The target is YiaG, a DNA-binding transcriptional regulator from Rhodobacterales.

Target sequence: MQTHQEKYHYTECGLDTVYLLNGFEVTETPYGRGVSIHDVDGLHRAIGLQLSEQSAPLSGREFRFIRHELDLSQKALAVLIGVDEQSIARWEKDKTKIPAPAQRLVGAYYRDKVNDEETGLADALERLSALDAEMHRLMTLARSSEDQWIVCAA

Starting minibinder sequence: GSRRYKAPISMPGGTQVVLEPADEALRDALAALRAQLPADYDPYDEDDVPFDASGAPTVEEAIDLFIARLEELQ

Predicted starting complex, target first:
């Protein structure tokens, strides 16, 4: 515990609300102050998990952080969750309110990706968004030998 | 905000160094480098990609590489 250092205001992630208590070292150099931050991938994972689990509405910057950590463009995320790309752009600039269902879906998707698909939600969502591109396909049904209606594979 | 005058530098082992330039000349050089970004650049959509100093084993060497790059762009 031991440090007399001030907290480090970590704005490089695009958020202005993140402060590090430790996990960084300050070096004074001829060119200025250099701050080394240990394990940036792990830091971003901790931030993302915290944001994905919060009940409070995400800010536009917080929503963008999650999208950026997923390595998805605004267009790709829009396809994934079934919204218009311009809606994501407006959410991220705080022009319109992020709907609670969209926030919850993206948070659940993020948690599933970070935890290596332990729930299957991310796989299911990705399959459904891909099927949307093939809308209006015929559905064929048959009675099985166990007397149940089944949807036949195409 | 203050991101304009912070330069992220990637080092080996998942460490990132953030340089906060000490003098006005270095701050101006960094700002000039960033002014070369596309006119439609949105800082909230794409933060600066950290300068790659993956060959630098120390913070001092990583910073020296970054400074040399800034000087080349002048």
């Amino acid at each position: 515990m031991q440090t007399h250092q001030e907290k480090y205001h970590y704005t490089e992630c695009g958020l202005d609300t993140v402060y590090l208590l430790n996990g960084f070292e300050v070096t004074e150099t001829p060119y200025g102050r250099g701050v080394s931050i240990h394990d940036v991938d792990g830091l971003h994972r901790a931030i993302g998990l915290q944001l994905s689990e919060q009940s409070a509405p995400l800010s536009g910057r917080e929503f963008r952080f999650i999208r950026h950590e997923l390595d998805l463009s605004q267009k790709a995320l829009a396809v994934l969750i079934g919204v218009d790309e311009q809606s994501i752009a407006r959410w991220e600039k705080d022009k319109t309110k992020i709907p609670a269902p969209a926030q919850r879906l993206v948070g659940a998707y993020y948690r599933d990706k970070v935890n290596d698909e332990e729930t299957g939600l991310a796989d299911a969502l990705e399959r459904l968004s891909a099927l949307d591109a093939e809308m209006h396909r015929l559905m064929t049904l048959a009675r099985s030998s166990e007397d149940q209606w089944i949807v036949c594979a195409a | 905000g203050s991101r304009r005058y912070k330069a992220p530098i990637s080092m080996p082992g998942g460490t990132q160094v953030v340089l906060e330039p000490a003098d006005e000349a270095l701050r101006d050089a960094l700002a000039a480098l960033r002014a070369q970004l596309p006119a439609d650049y949105d800082p909230y959509d794409e933060d600066d990609v950290p300068f790659d100093a993956s060959g630098a084993p120390t913070v001092e060497e990583a910073i020296d590489l970054f400074i040399a790059r800034l000087e080349e762009l002048q």

All structures and effects on binding described here are computed, not measured, and may be mistaken.

The first variant carries Leu19→Lys, in the binder's second strand, where leucine rests against target Tyr31 and Gly32. It is a far poorer predicted binder, so the starting design remains the parent sequence. No reliable bound arrangement emerges for it, probably because a charged amine is costly to bury where a nonpolar side chain covered the target.

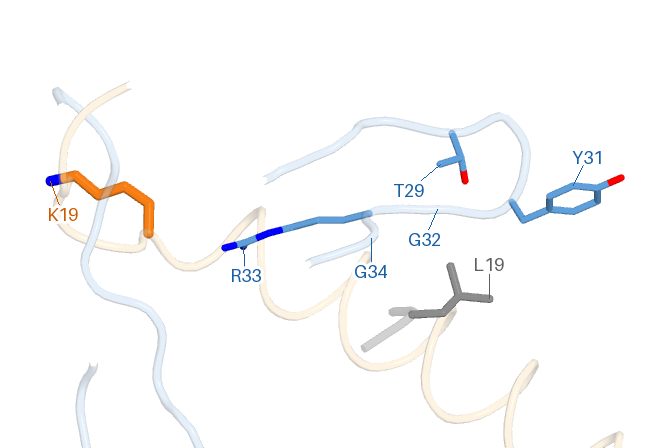
Leu19→Lys laid onto the parent's pose near target Tyr31 and Gly32, with the old side chain gray, the new one orange and target residues blue. Throughout, dashed lines are the polar contacts of just the one model drawn; the text counts only contacts that most of the models share.

Ile63→Val + Ile67→Asn changes two residues of the binder's second helix, both touching target Tyr31. The pair is predicted to be harmful and is dropped. The variant cannot be placed on the target with confidence. Shortening one side chain and making the other polar may weaken the nonpolar surroundings of the tyrosine ring, though either mutation could be responsible.

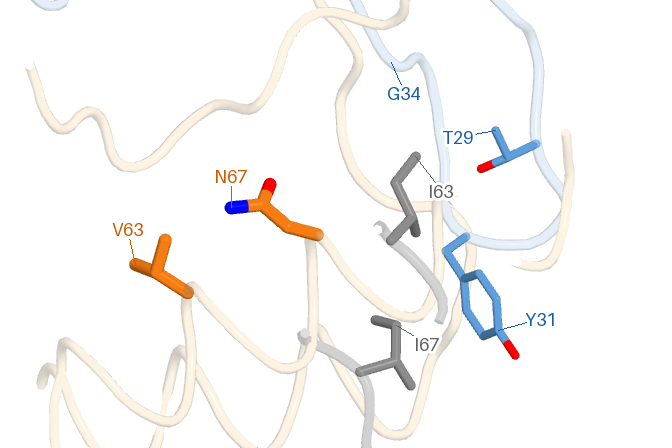
Ile63→Val + Ile67→Asn laid onto the parent's pose, with target Thr29, Tyr31 and Gly34.

In the binder's first helix, Leu26→Asn replaces another neighbor of target Tyr31. The result is a poorer predicted binder, and leucine stays. The way this variant docks is uncertain, but a small polar amide is plausibly a worse partner for an aromatic ring than leucine's hydrocarbon.

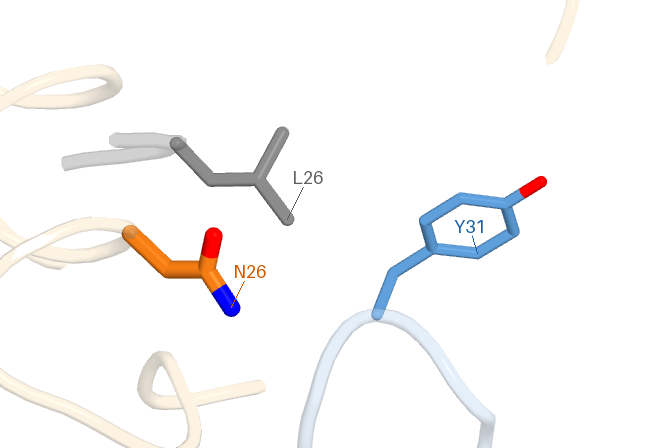
Leu26→Asn overlaid on the parent's pose beside target Tyr31.

Leu19→Phe returns to the strand residue lying against target Tyr31 and Gly32. This variant is a far better predicted binder and becomes the parent sequence. Phe19 meets the same target residues, while binder Lys6 loses a hydrogen bond to target Thr11. The gain probably reflects a closer fit: glycine has no side chain, so it leaves open backbone that a broad, flat ring can cover.

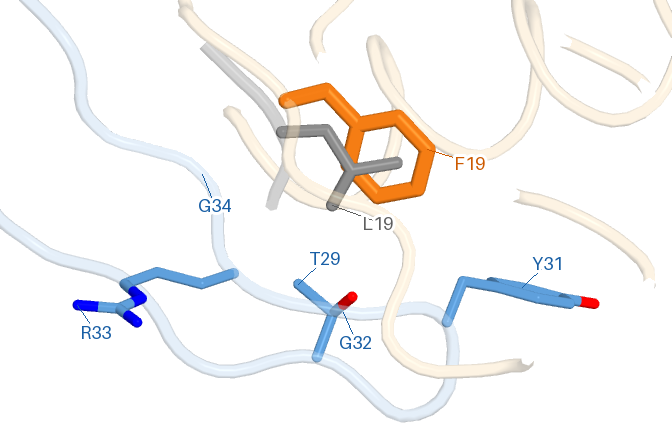
Leu19→Phe with target Thr29 and the stretch from Tyr31 to Gly34.

Glu20→Gln + Ile67→Val alters both the second strand and the second helix. Binder Glu20 makes a backbone hydrogen bond with target Arg33 and sits near the like charge of target Glu12, while Ile67 touches target Tyr31. The combination is predicted to be harmless but brings no gain, and is not kept. Gln20 retains the backbone bond and leans on Arg33, Val67 still reaches Tyr31, and binder Arg3 loses contact with Glu12. Removing the charge repulsion brings no evident net benefit here.

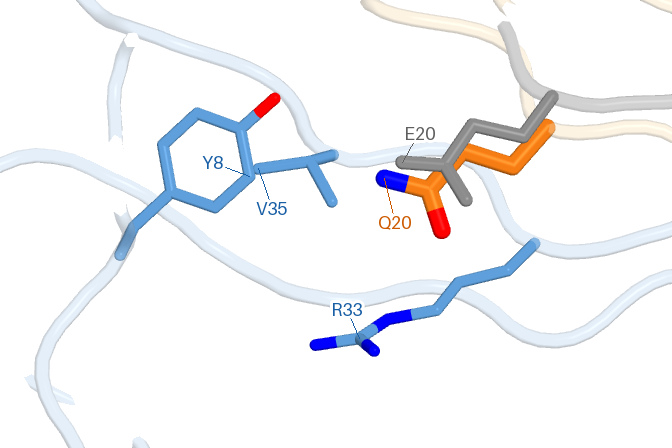
Glu20→Gln among target Tyr8, Arg33 and Val35.

Gln16→Gly removes the side chain from a second-strand residue that touches target Val40 and pairs its backbone with target Ile37. The mutation is predicted to be harmful, leaving the parent sequence unchanged. The backbone bond survives, but the Val40 contact disappears, as does that between binder Arg3 and target Glu12. Lost packing and glycine's flexibility, which tends to destabilize strands, are both likely contributors.

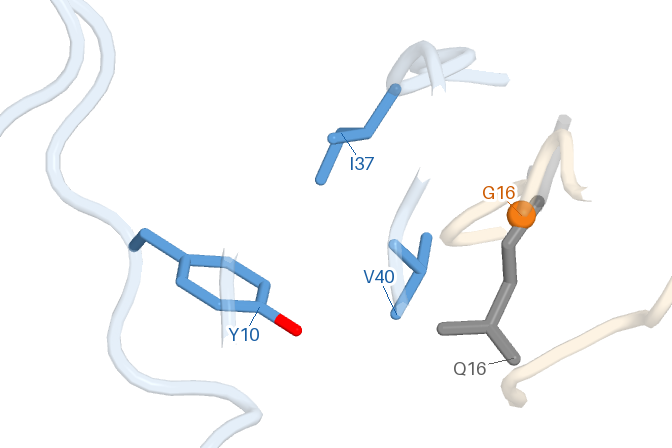
Gln16→Gly near target Tyr10, Ile37 and Val40.

With Phe19→Gln, an amide takes the place of the ring covering target Tyr31 and Gly32. Predicted binding is much poorer, and phenylalanine is retained. The modelled complex is too uncertain to read contacts from. With lysine and glutamine both faring badly and phenylalanine surpassing leucine, position 19 appears to need a large nonpolar surface.

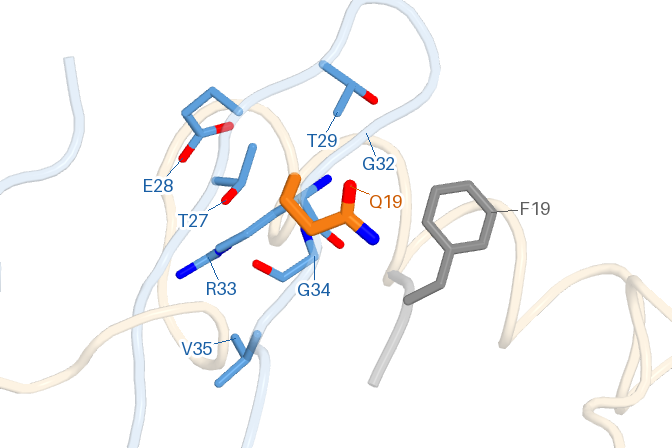
Phe19→Gln laid onto the parent's pose, with target residues including Thr29, Gly32, Arg33 and Gly34.

Ile63→Ser + Ile67→Val shrinks both second-helix isoleucines, which contact target Tyr31 in the starting design. This makes a far poorer predicted binder, and neither mutation is adopted. No dependable placement on the target is found. Since Val67 is tolerated alongside Gln20, suspicion falls on Ser63, which may be too small and polar to support either the interface or the binder's own core.

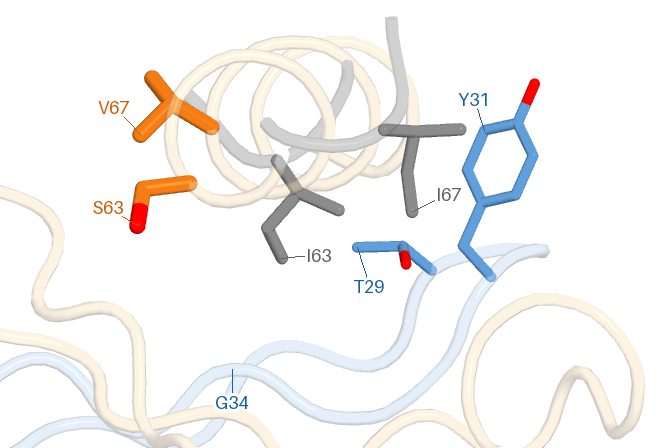
Ile63→Ser + Ile67→Val overlaid on the parent's pose near target Thr29, Tyr31 and Gly34.

Gln16→Leu + Pro57→Glu combines the strand position beside target Ile37 and Val40 with a loop position that has no persistent target contact. Together they are predicted to be helpful, and both enter the parent sequence. Leu16 keeps the backbone bond and the Val40 contact and also reaches target Tyr10, while binder Thr15 now meets target Ser36. Glu57 makes no lasting contact. Leucine plausibly suits its nonpolar neighbors, but the gain cannot be assigned to either mutation alone.

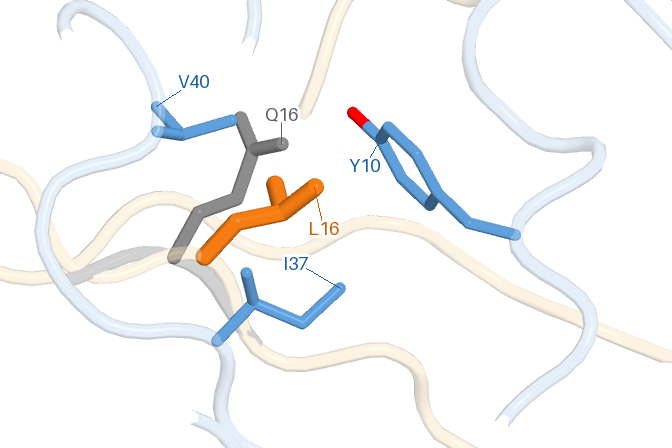
Gln16→Leu with target Tyr10, Ile37 and Val40.

Leu16→Val + Ile63→Asn shortens the side chain touching target Tyr10 and Val40 and puts an amide at a helix position first seen against target Tyr31. The variant is a much poorer predicted binder and is set aside. Its binding geometry is unresolved. Asn63 would fit the pattern of losses whenever Ile63 is replaced, although valine's shorter reach may also matter.

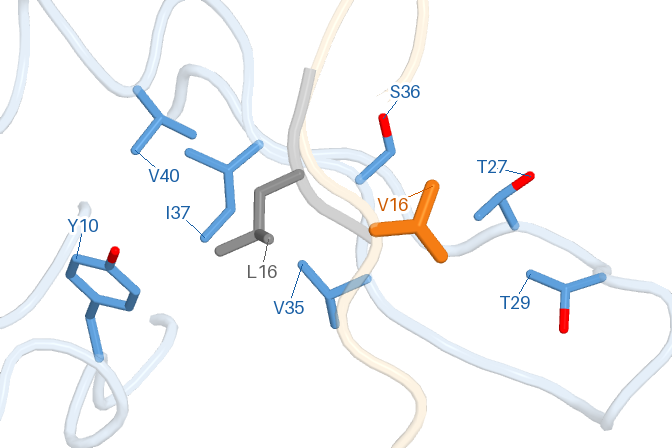
Leu16→Val with target residues including Tyr10, Ile37 and Val40.

Glu20→Trp + Ile67→Phe introduces aromatic rings where the parent contacts target Arg33 and Tyr31, respectively. The pair is predicted to be very harmful and is not carried forward. Both new residues keep those partners, and the backbone bond to Arg33 holds, but binder Leu26 parts from Tyr31 and binder Thr15 from target Ser36. The extra bulk may disturb the fit around the tyrosine, though these contact changes only partly explain so large a loss.

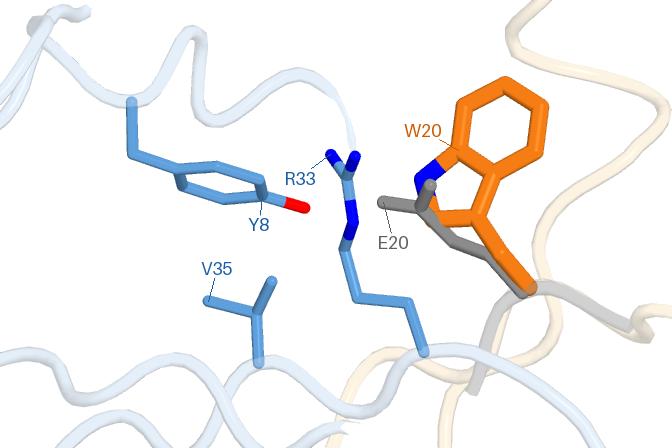
Glu20→Trp beside target Tyr8, Arg33 and Val35.

Pro8→Leu + Arg27→Gln changes residues in the binder's first strand and first helix, neither in regular contact with the target. The outcome is a far better predicted binder, which becomes the parent sequence. Leu8 lies against target Glu12, while Gln27 stays out of steady contact. Binder Lys6 gains packing against Glu12, Phe19 reaches target Arg33, and Asp42 forms a salt bridge with target Arg67. Meanwhile binder Thr15, Glu20 and Val59 lose their packing against target Ser36, Arg33 and Thr27, respectively. Replacing proline may regularize the strand and help the binder settle, but a contribution from Gln27 cannot be excluded.

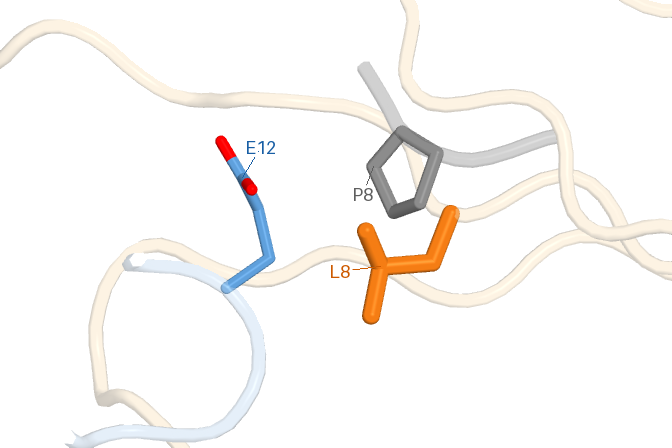
Pro8→Leu next to target Glu12.

Leu16→Gln + Asp42→Glu restores glutamine beside target Ile37 and Val40 and lengthens an acidic loop residue. Binder Asp42 forms salt bridges with target Arg64 and Arg67 and hydrogen bonds with target His68. Predicted binding is about the same, so the parent sequence stands. Gln16 makes the contacts leucine does in this parent. Glu42 keeps the salt bridges but gives up a hydrogen bond to His68 and approaches the like charge of target Glu92. New hydrogen bonds from binder Lys6 to target Thr11 and binder Tyr44 to Arg64 may compensate.

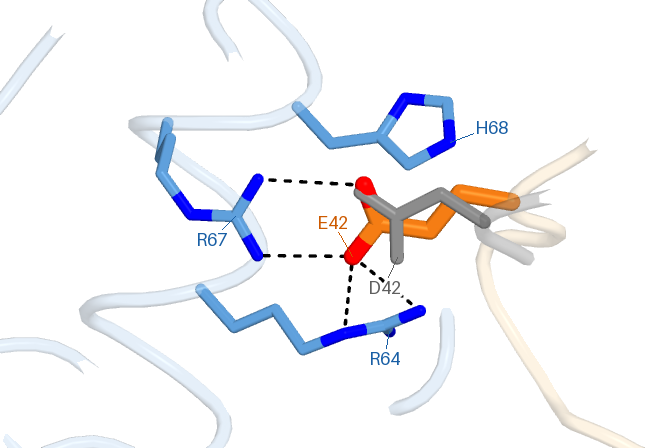
Asp42→Glu with target Arg64, Arg67 and His68.

Val18→Leu + Tyr44→Leu affects two separate patches. In the second strand, Val18 touches target Glu12 and pairs with the backbone of target Val35. The binder's loop residue Tyr44 nestles among target Cys13, His44, Phe65, His68 and Glu69, hydrogen bonding to His44 and Glu69. The variant is predicted to be neutral and is not retained. Leu18 adds contacts with target Tyr8, Tyr10 and Ile37, whereas Leu44 keeps only Cys13, Phe65 and His68. Also lost are binder Val17's contact with target Ser36, Glu20's backbone bond to target Arg33 and Asp42's salt bridge to target Arg64. A gain at one site may be masking a loss at the other.

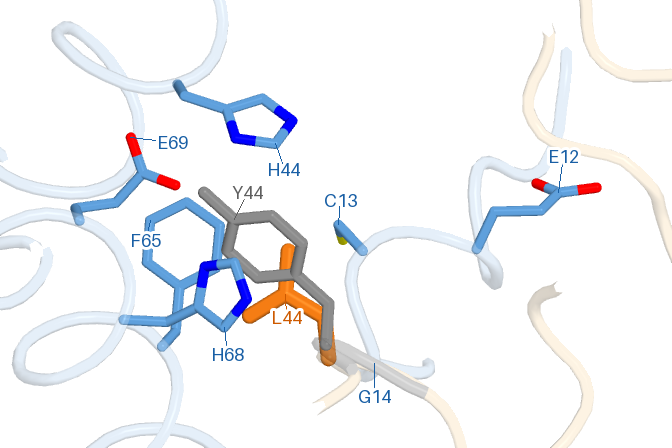
Tyr44→Leu among target residues including Cys13, His44, Phe65, His68 and Glu69.

Ala22→Met + Asp48→Thr changes a loop residue bonded through its backbone to target Tyr31 and a third-strand residue touching target Glu12. These mutations are predicted to be neither helpful nor harmful, and are left out. Met22 keeps the bond and adds contact with target Gly32, and Thr48 still meets Glu12. Binder Asp45, however, loses its contact with target Gly14 and its salt bridge to target Arg61, perhaps cancelling any benefit.

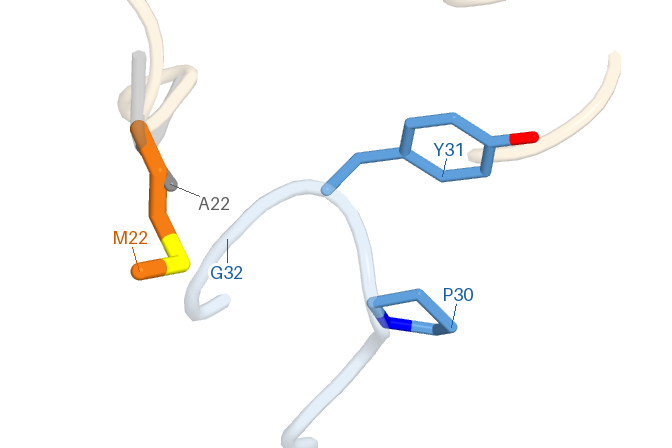
Ala22→Met beside target Pro30, Tyr31 and Gly32.

Leu8→Tyr + Ile67→Tyr places tyrosines at the positions facing target Glu12 and Tyr31. This is a poorer predicted binder, and the parent sequence is kept. Both contacts persist and binder Leu16 even gains one with target Tyr10, so the contacts do not explain the decline. Both variants with a ring at position 67 lose ground, which hints at crowding, but each carries a second mutation.

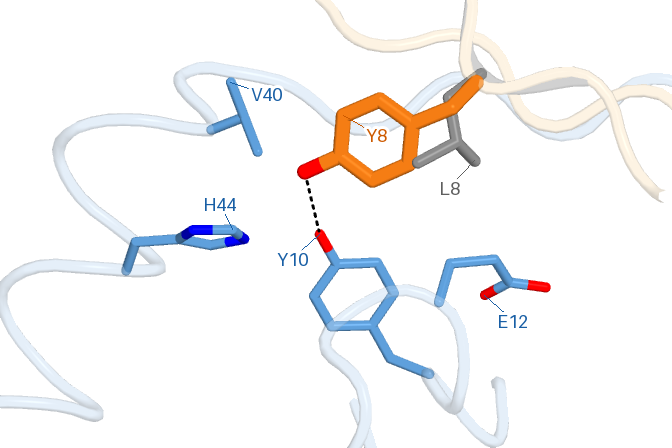
Leu8→Tyr with target Tyr10, Glu12, Val40 and His44.

Asp42→Glu, now on its own, extends the loop residue that engages target Arg64, Arg67 and His68. It is predicted to be harmless, with no advantage, and aspartate stays. The salt bridges and the backbone bond to His68 remain, while the other His68 hydrogen bond goes and target Glu92 lies close. Binder Tyr44 gains a backbone hydrogen bond to Arg64, and Asp45 leaves target Gly14. Either acid seems able to serve the arginines. The matching result with Gln16 added also suggests that Leu16 is dispensable in this background.

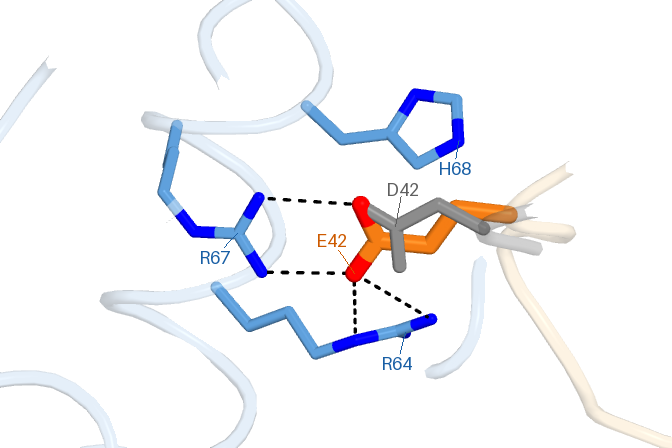
Asp42→Glu alone, facing target Arg64, Arg67 and His68.

The best design overall carries Pro8→Leu + Gln16→Leu + Leu19→Phe + Arg27→Gln + Pro57→Glu. It is a far better predicted binder than the starting design, and its interface is modelled with confidence.

Final sequence: GSRRYKALISMPGGTLVVFEPADEALQDALAALRAQLPADYDPYDEDDVPFDASGAETVEEAIDLFIARLEELQ

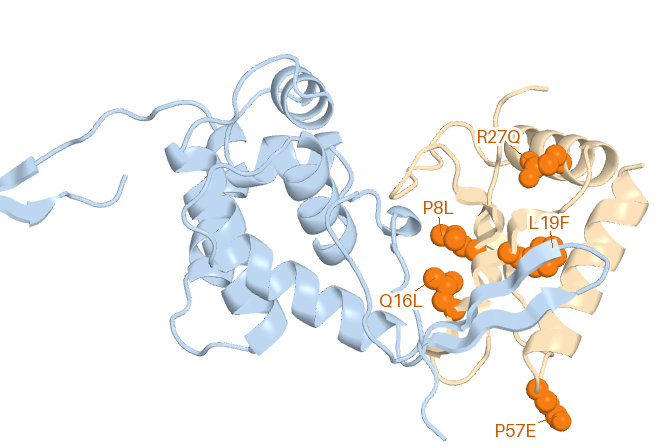
The final complex, with the target pale blue, the binder pale orange and side chains that differ from the start as orange spheres.

The predictions favor a binder that runs a strand along target residues 31 to 40, with backbone hydrogen bonds from binder Gly14, Leu16, Val18, Glu20 and Ala22. The clearest side-chain preference is a large nonpolar residue at position 19, where phenylalanine, the best of those tried, covers target Tyr31 through Gly34. Around Tyr31 they favor aliphatic support: leucine at 26, isoleucine or valine at 67, and isoleucine at 63, although Ile63 is never changed alone and has no steady target contact in the final complex. Position 16 needs a side chain that reaches target Val40, and leucine or glutamine serves.

Beyond that strand, the predictions favor Leu8 against target Glu12, introduced together with Gln27. Either acid at binder position 42 pairs with target Arg64 and Arg67, and binder Tyr44 fills the site around target Phe65 and His68, though neither the charge nor the ring is shown to be essential. The changes to avoid are polar residues at 19 and 26, glycine at 16 and, on the less direct evidence of paired mutations, smaller or polar residues at 63 and aromatic rings at 67.